# Shaping a minibinder against segregation and condensation protein B

A lone tryptophan, in the company of tyrosines, phenylalanines and leucines, marked the binding site on segregation and condensation protein B from Gammaproteobacteria. Facing it was a minibinder of 67 residues. All structures and outcomes described here were computed from predicted interfaces, and none was measured.

Target sequence: MNNSELKLVLEALLMNSTDPLSLDQLEAIFEEWQKPQREQLRAALKELAEDYEDRAIELKLLASGYCIQTRVKYSPWISRLYAERPMKYSRALLETLAIIAYQQPVTRADIEDIRGVAVSSSILKTLVEREWVRIAGHRDIPGKPAVYVTTKTFLDYFNLTSINDLPALQPIKEFIAVAAEQPEEECVE

Starting binder: MEELVKQALEWMKKREPDMDLEFTEKEIRKLAKKLGPRDPAYVAAILMMAAAFLLDGFEVDDDDDDD

This is the structural model for those sequences.
Amino acid sequence: MNNSELKLVLEALLMNSTDPLSLDQLEAIFEEWQKPQREQLRAALKELAEDYEDRAIELKLLASGYCIQTRVKYSPWISRLYAERPMKYSRALLETLAIIAYQQPVTRADIEDIRGVAVSSSILKTLVEREWVRIAGHRDIPGKPAVYVTTKTFLDYFNLTSINDLPALQPIKEFIAVAAEQPEEECVE
Amino acid sequence: MEELVKQALEWMKKREPDMDLEFTEKEIRKLAKKLGPRDPAYVAAILMMAAAFLLDGFEVDDDDDDD
């Protein structure tokens, strides 16, 4: 199978799929006698992505694999077509998810320390039920508390390939940095 | 606070440069006002996550009870 034929097969698969397809999944679809090498798959997918540069769709690599999706800039028109209502999430859930995403792995106590208030068990249950967060293990301290991390589903939902695609946190520089670098004041000294 | 809001808005523009962010900016600033003066890293993490939610079409509910 040449690259042009392979590219068209991959396009048909990705257009038909409701979920992202990994390189492993794409490779497994082919019969043994026609199975492409991974480099052939990558090259065909790169060409397909380049074909979409001037189109309303794009080929996107997510944590779970490749997908074809509409470009976000067209969302205003697409939303009106379907008359969709935005999902609403509480501020407490948003804050909890942000802490997990940026400070993972964290326990419930870690989240509460950072937030300054108790964390509702219903919020953690919701995050786990949505599969955005999972329990990665237990910390070896009294109580053996669960340790929370984000999942691939979280990454796919927010169009990320890895947790490192989240923006790096940057501190406020001038006033806070000066205060932190002050010599200690010793009232008795 | 204004610097942290600007960082979130710049990340959104970098990610979606053709998108109209007026509604999104309003929501980010509302959230920042409600957080108040806190640890800058904590505020930054929350604003960045809120930015990601808003780009994906989610809304943040103001009626949530803060513990």

The binder laid its third helix across the target's hydrophobic surface, and a short binder strand paired with the backbone of target Met87 and Tyr89. Each variant was made from the template, meaning the best design up to that point.

## Helix 1 and the near end of helix 3

The first edit, p.Arg15Gln in helix 1, left the binder about as likely to bind, by the model. Arginine had donated hydrogen bonds to the backbone of target Phe158 and Asn159, whereas the shorter glutamine found no lasting partner. Those bonds therefore seemed dispensable. The starting design remained the template.

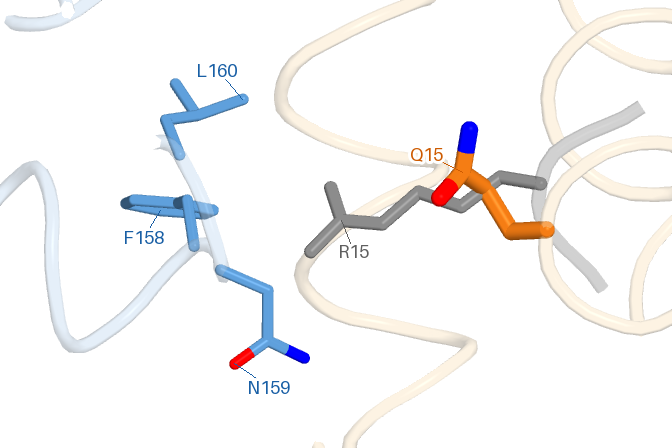
The p.Arg15Gln edit, with the old side chain in gray, the new one in orange, and target Phe158, Asn159 and Leu160 in blue. Here and below, any dashes link polar atoms that lie close in one sampled model; the discussion ignores those that don't recur across predictions.

In helix 3, p.Ala41Ser made no appreciable difference to predicted binding. Alanine and serine both only grazed target Leu169, so the added hydroxyl probably had little to gain or disturb. Alanine stayed.

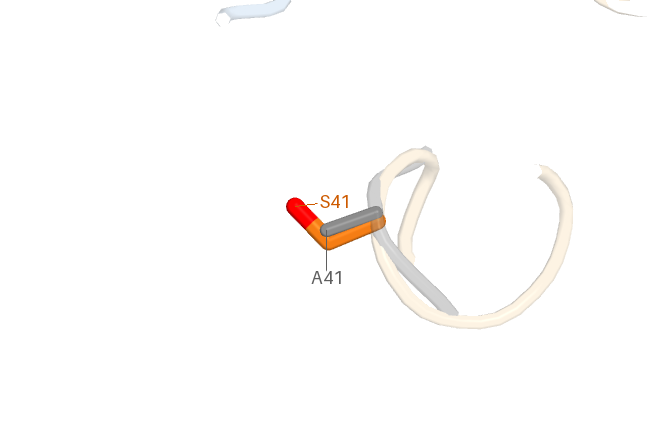
The p.Ala41Ser edit, with no target residue near enough to be drawn.

Back in helix 1, p.Arg15Trp made binding less likely in the model and was dropped. Arginine had reached the target backbone, but the tryptophan variant could not be placed reliably. Since glutamine was tolerated, the bulky ring was a more plausible culprit than the missing arginine, though no dependable contacts could confirm this.

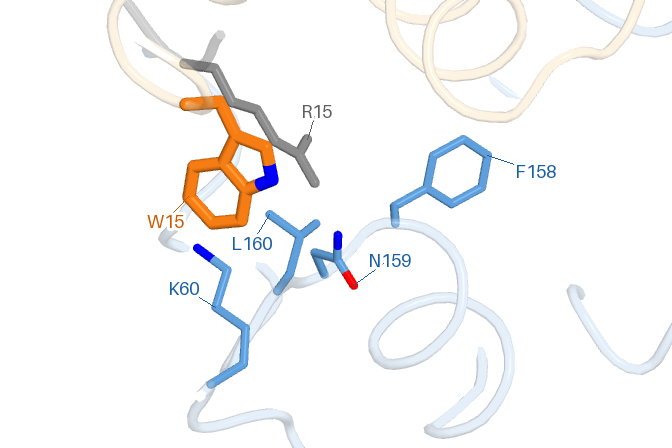
The p.Arg15Trp edit beside target Lys60, Phe158, Asn159 and Leu160.

## Helix 3 and its surroundings

With p.Ala52Leu, farther along helix 3, the model judged the binder more likely to bind. Alanine had scarcely reached target Phe158, while leucine settled against Phe158, Leu160 and Leu166. The neighbouring binder Phe53 also picked up target Leu93. The longer nonpolar side chain apparently filled a hydrophobic hollow that a methyl group had left open, and this variant became the template.

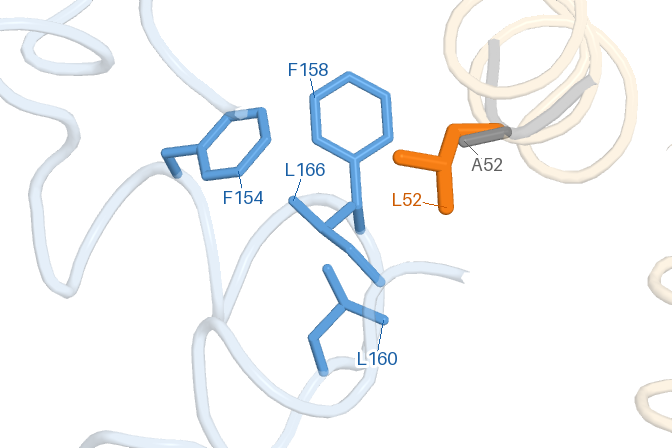
The p.Ala52Leu edit among target Phe154, Phe158, Leu160 and Leu166.

The pair p.Gln7Glu + p.Met48Tyr raised the predicted likelihood of binding. In helix 1, Gln7 had touched and hydrogen-bonded to target Gln170, but glutamate held no stable contact. In helix 3, Met48 had met target Tyr102 and Pro167, and tyrosine kept only the proline. Aromatic rings often stack well on proline, yet the contacts did not explain the gain, and neither edit could be credited alone. Both were carried forward.

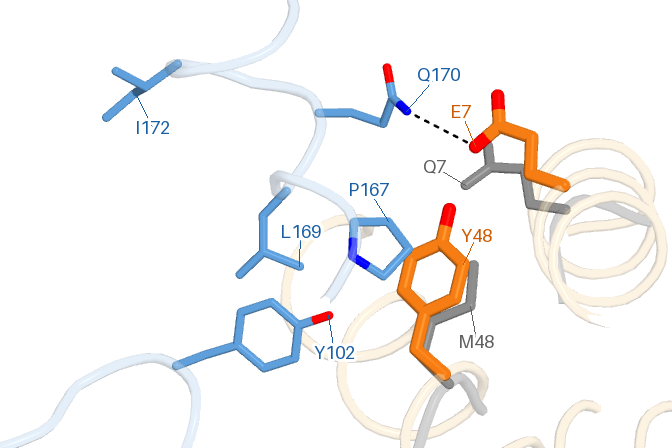
The p.Gln7Glu + p.Met48Tyr edits with target Tyr102, Pro167, Leu169, Gln170 and Ile172.

The variant p.Phe53Thr was less likely to bind, by the model. From helix 3, the phenylalanine ring had spanned target Tyr89, Leu93, Leu94, Leu97, Trp132 and Phe158. Threonine lost Leu93, Leu97 and Trp132, suggesting that a small, partly polar side chain left this greasy pocket underfilled. The template kept Phe53.

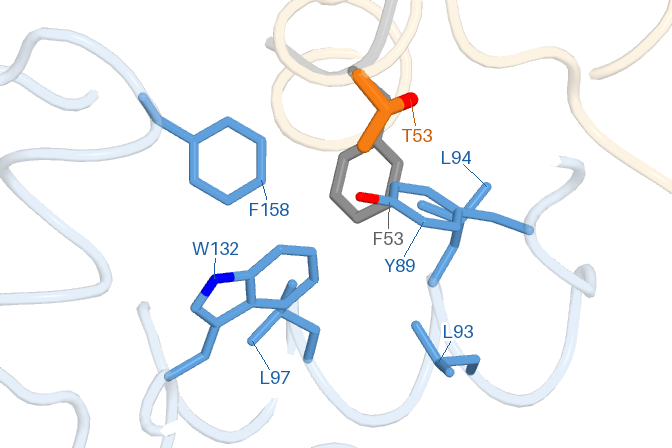
The p.Phe53Thr edit among target Tyr89, Leu93, Leu94, Leu97, Trp132 and Phe158.

Earlier in the same helix, p.Ala44Val lowered the modelled chance of binding and was not retained. Alanine had brushed target Leu169. Valine leaned on target Ile172, while binder Leu52 lost target Leu166. Valine branches close to the backbone and suits helices less well than alanine, which may have outweighed its new contact.

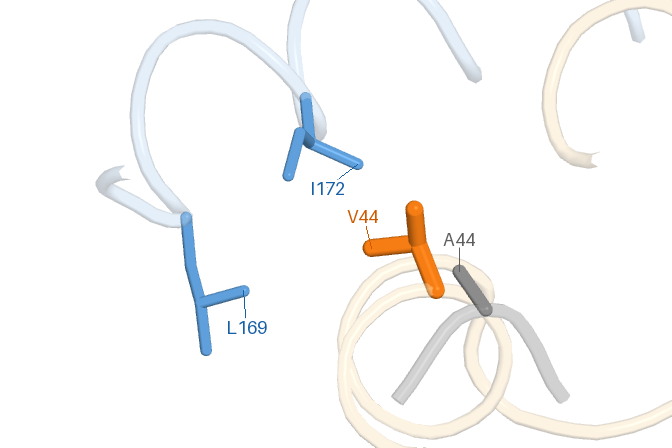
The p.Ala44Val edit next to target Leu169 and Ile172.

Two helix 3 edits together, p.Met49Leu + p.Leu52Ile, left the binder far less likely to bind in the prediction. Leu49 kept methionine's target partners, Leu94, Leu97, Ala98 and Phe154. Ile52 held target Phe158 but gave up Leu160 and Leu166. That loss cast suspicion on isoleucine's shape, although a branched leucine might also have fitted worse than flexible methionine against the same partners. The effects could not be separated, and neither edit was kept.

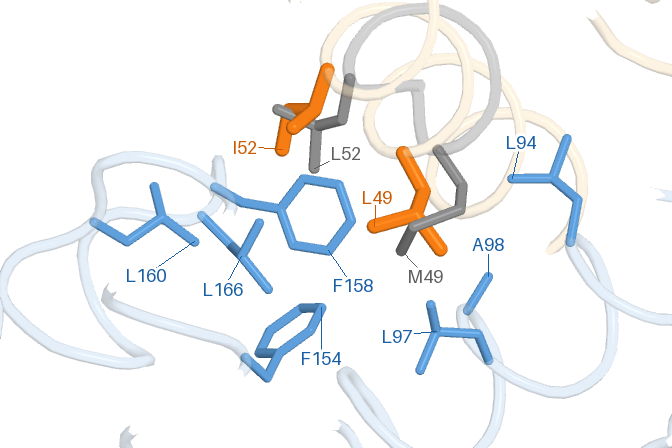
The p.Met49Leu + p.Leu52Ile edits with target Leu94, Leu97, Ala98, Phe154, Phe158, Leu160 and Leu166.

After p.Ala50Glu, also in helix 3, the model rated binding less likely. Alanine had lightly touched target Leu94. Glutamate rested against it and formed a salt bridge with target Arg91, but the binder shifted and its Val60 lost hold of Leu94. Placing a charge beside nonpolar surface plausibly cost more than the salt bridge returned, and the template was unchanged.

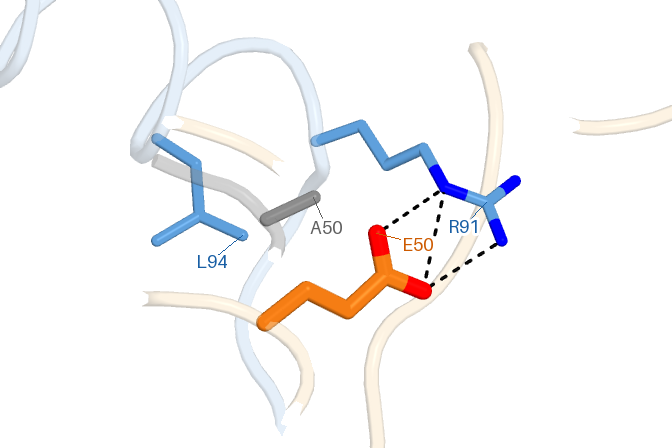
The p.Ala50Glu edit beside target Arg91 and Leu94.

## The flanks of the interface

In helix 1, p.Glu7Ile made the design far less likely to bind, by the model. Glutamate had lacked a regular partner, whereas isoleucine and binder Trp11 both engaged target Ile172. Elsewhere, hydrogen bonds disappeared between binder Tyr42 and target Glu95, and between binder Arg38 and the backbone of target Ile114. The new hydrophobic contact may have come at the expense of these polar ones. Glu7 stayed.

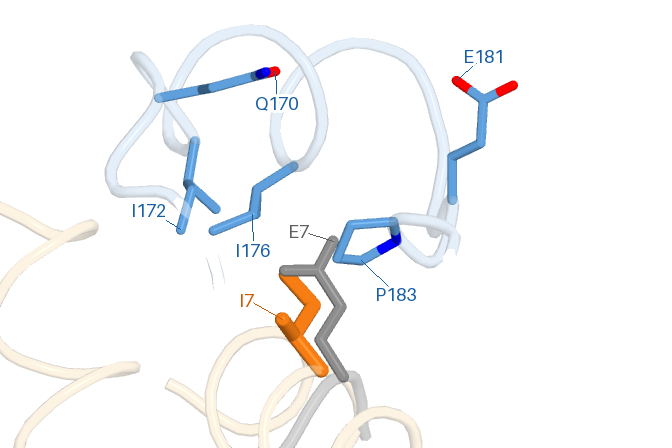
The p.Glu7Ile edit with target Gln170, Ile172, Ile176, Glu181 and Pro183.

At the same position, p.Glu7Ser left the predicted likelihood of binding essentially level. Like glutamate, serine made no persistent contact, which suggested that the negative charge was unnecessary. The template stood.

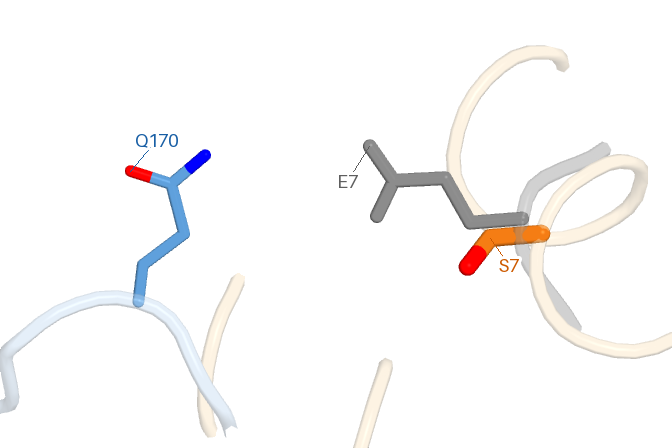
The p.Glu7Ser edit near target Gln170.

The combination p.Ala45Leu + p.Glu59Phe was modelled as less likely to bind. In helix 3, Ala45 had met target Tyr102 and Leu169, while leucine met Ala98, Tyr102 and Leu166. In the strand, Glu59 had lain against target Pro86 and Lys88 and shared a backbone hydrogen bond with Tyr89, but phenylalanine merely skimmed Tyr89. The binder also moved on the target. Crowding under the helix, weaker strand pairing or both could have been responsible, and both edits were discarded.

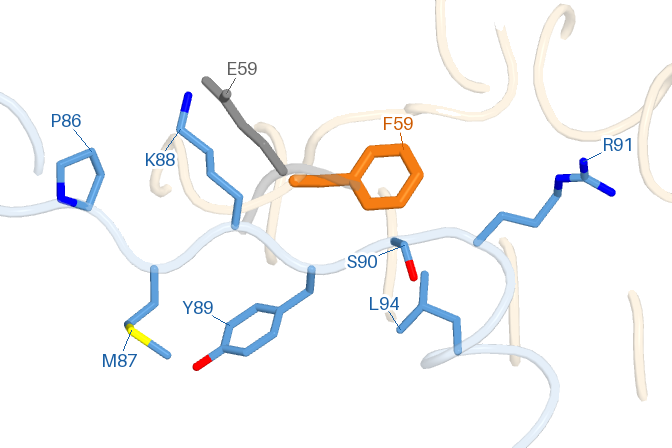
The p.Glu59Phe edit alongside target Pro86 through Arg91 and Leu94.

With p.Glu7Asp in helix 1, binding was about as likely as before, according to the model, and the template stayed. Neither acid held on to the target. The similar results for glutamate, serine and aspartate fitted an exposed position that accepted various polar side chains. Binder Leu52 lost target Leu166 here too, so that loss alone seemed insufficient to explain the earlier setbacks.

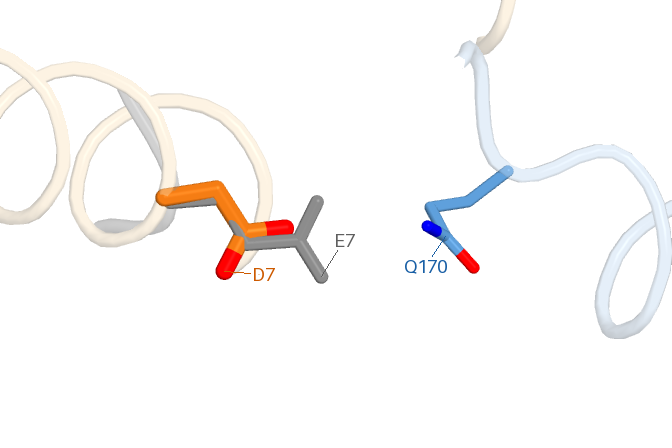
The p.Glu7Asp edit near target Gln170.

## The far end of helix 3 and the adjoining loop

The edit p.Leu52Lys reduced the computed likelihood of binding. Leucine had nestled among target Phe158, Leu160 and Leu166, whereas lysine lay along Tyr157 and Phe158. The binder shifted, gaining salt bridges elsewhere but losing the hydrogen bonds from its Arg38 to the target backbone. Burying a charge is costly, which probably kept lysine out of the hollow. Leu52 was retained, having outperformed alanine as well.

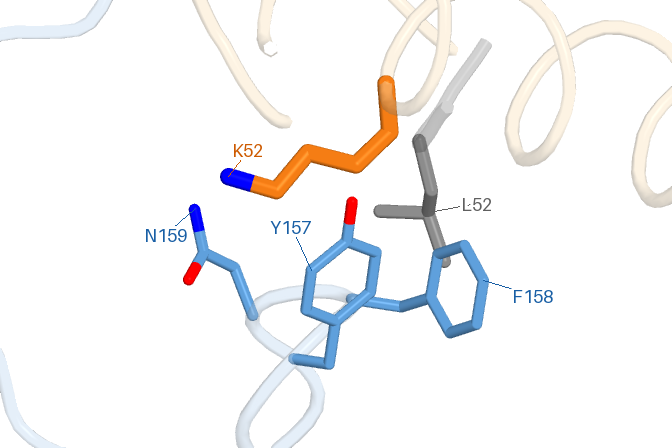
The p.Leu52Lys edit, with the old binder laid onto the new pose, beside target Tyr157, Phe158 and Asn159.

One residue along, p.Phe53Val was less likely to bind in the model and was set aside. Like threonine, valine kept target Tyr89, Leu94 and Phe158 but fell short of Leu93, Leu97 and Trp132. Being nonpolar was apparently not enough. Both replacements lacked the ring's reach, and both branched near the backbone, which tends to destabilize a helix.

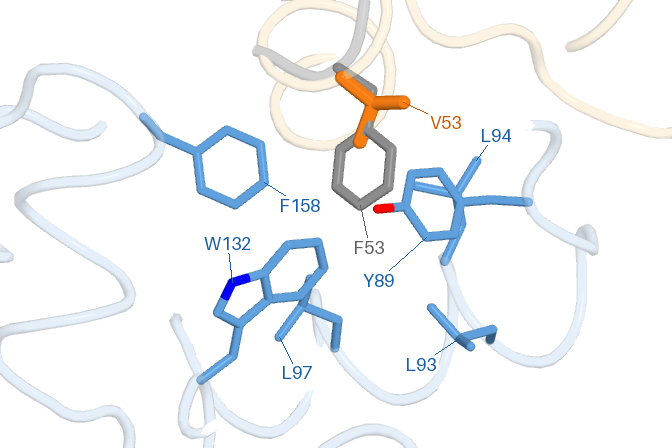
The p.Phe53Val edit among target Tyr89, Leu93, Leu94, Leu97, Trp132 and Phe158.

In the loop after helix 3, p.Phe58Leu made the binder more likely to bind, by the model. The template's phenylalanine had contacted target Met87, Tyr89 and Tyr157. Leucine released Met87, kept both tyrosines and added Trp132 and Phe158, perhaps because it tucked more easily between the rings. Phenylalanine had reached those same residues in the starting design, so closeness of fit may have mattered more than the partners themselves. The edit was kept.

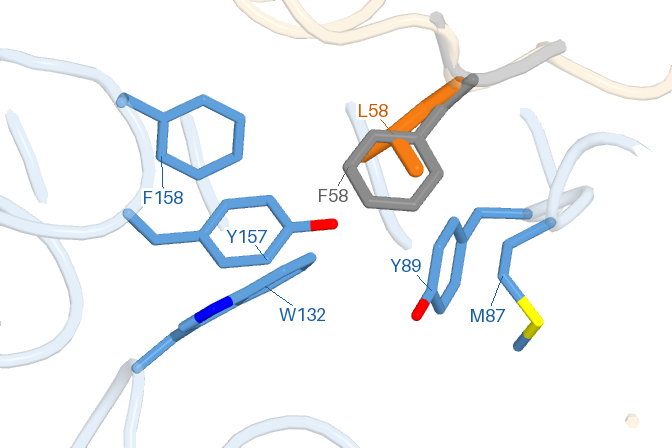
The p.Phe58Leu edit with target Met87, Tyr89, Trp132, Tyr157 and Phe158.

## The interface as a whole

The best design carried p.Gln7Glu + p.Met48Tyr + p.Ala52Leu + p.Phe58Leu. By the model, it was far more likely to bind than the starting design, and its interface was predicted with confidence.

Final binder: MEELVKEALEWMKKREPDMDLEFTEKEIRKLAKKLGPRDPAYVAAILYMAALFLLDGLEVDDDDDDD

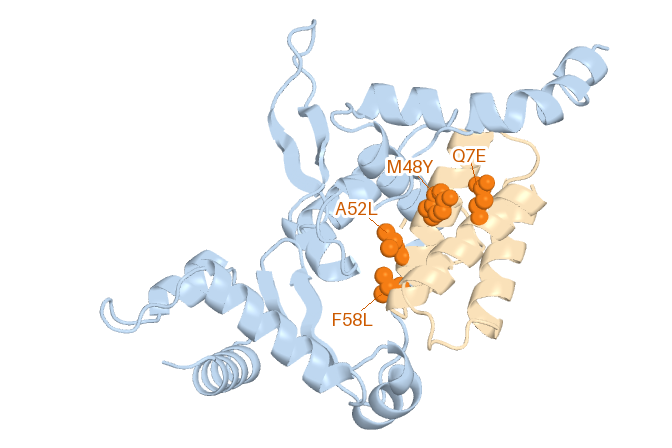
The final complex, with the target in pale blue, the binder in pale orange and the side chains that differ from the start as orange spheres.

The predictions favored well-fitted hydrophobic side chains around target Trp132 and Phe158: a large ring at binder position 53, leucine at 52 reaching target Leu160 and Leu166, and leucine at 58 among the target's aromatics. Around this core, the favored binder kept Met49 against target Leu97 and Phe154, Tyr48 on target Pro167, Tyr42 bonded to target Glu95, and its strand paired with target Met87 and Tyr89. Position 7 was best left polar, while 15 tolerated glutamine and 41 serine.

The predictions disfavored short branched residues at binder position 53, lysine at 52, glutamate at 50, valine at 44, isoleucine at 7 and, with less structural certainty, tryptophan at 15. They also went against Leu49 with Ile52 and Leu45 with Phe59, each tested only as a pair. Overall, they rewarded filling the central hydrophobic surface more than adding salt bridges or greasy contacts at its rim.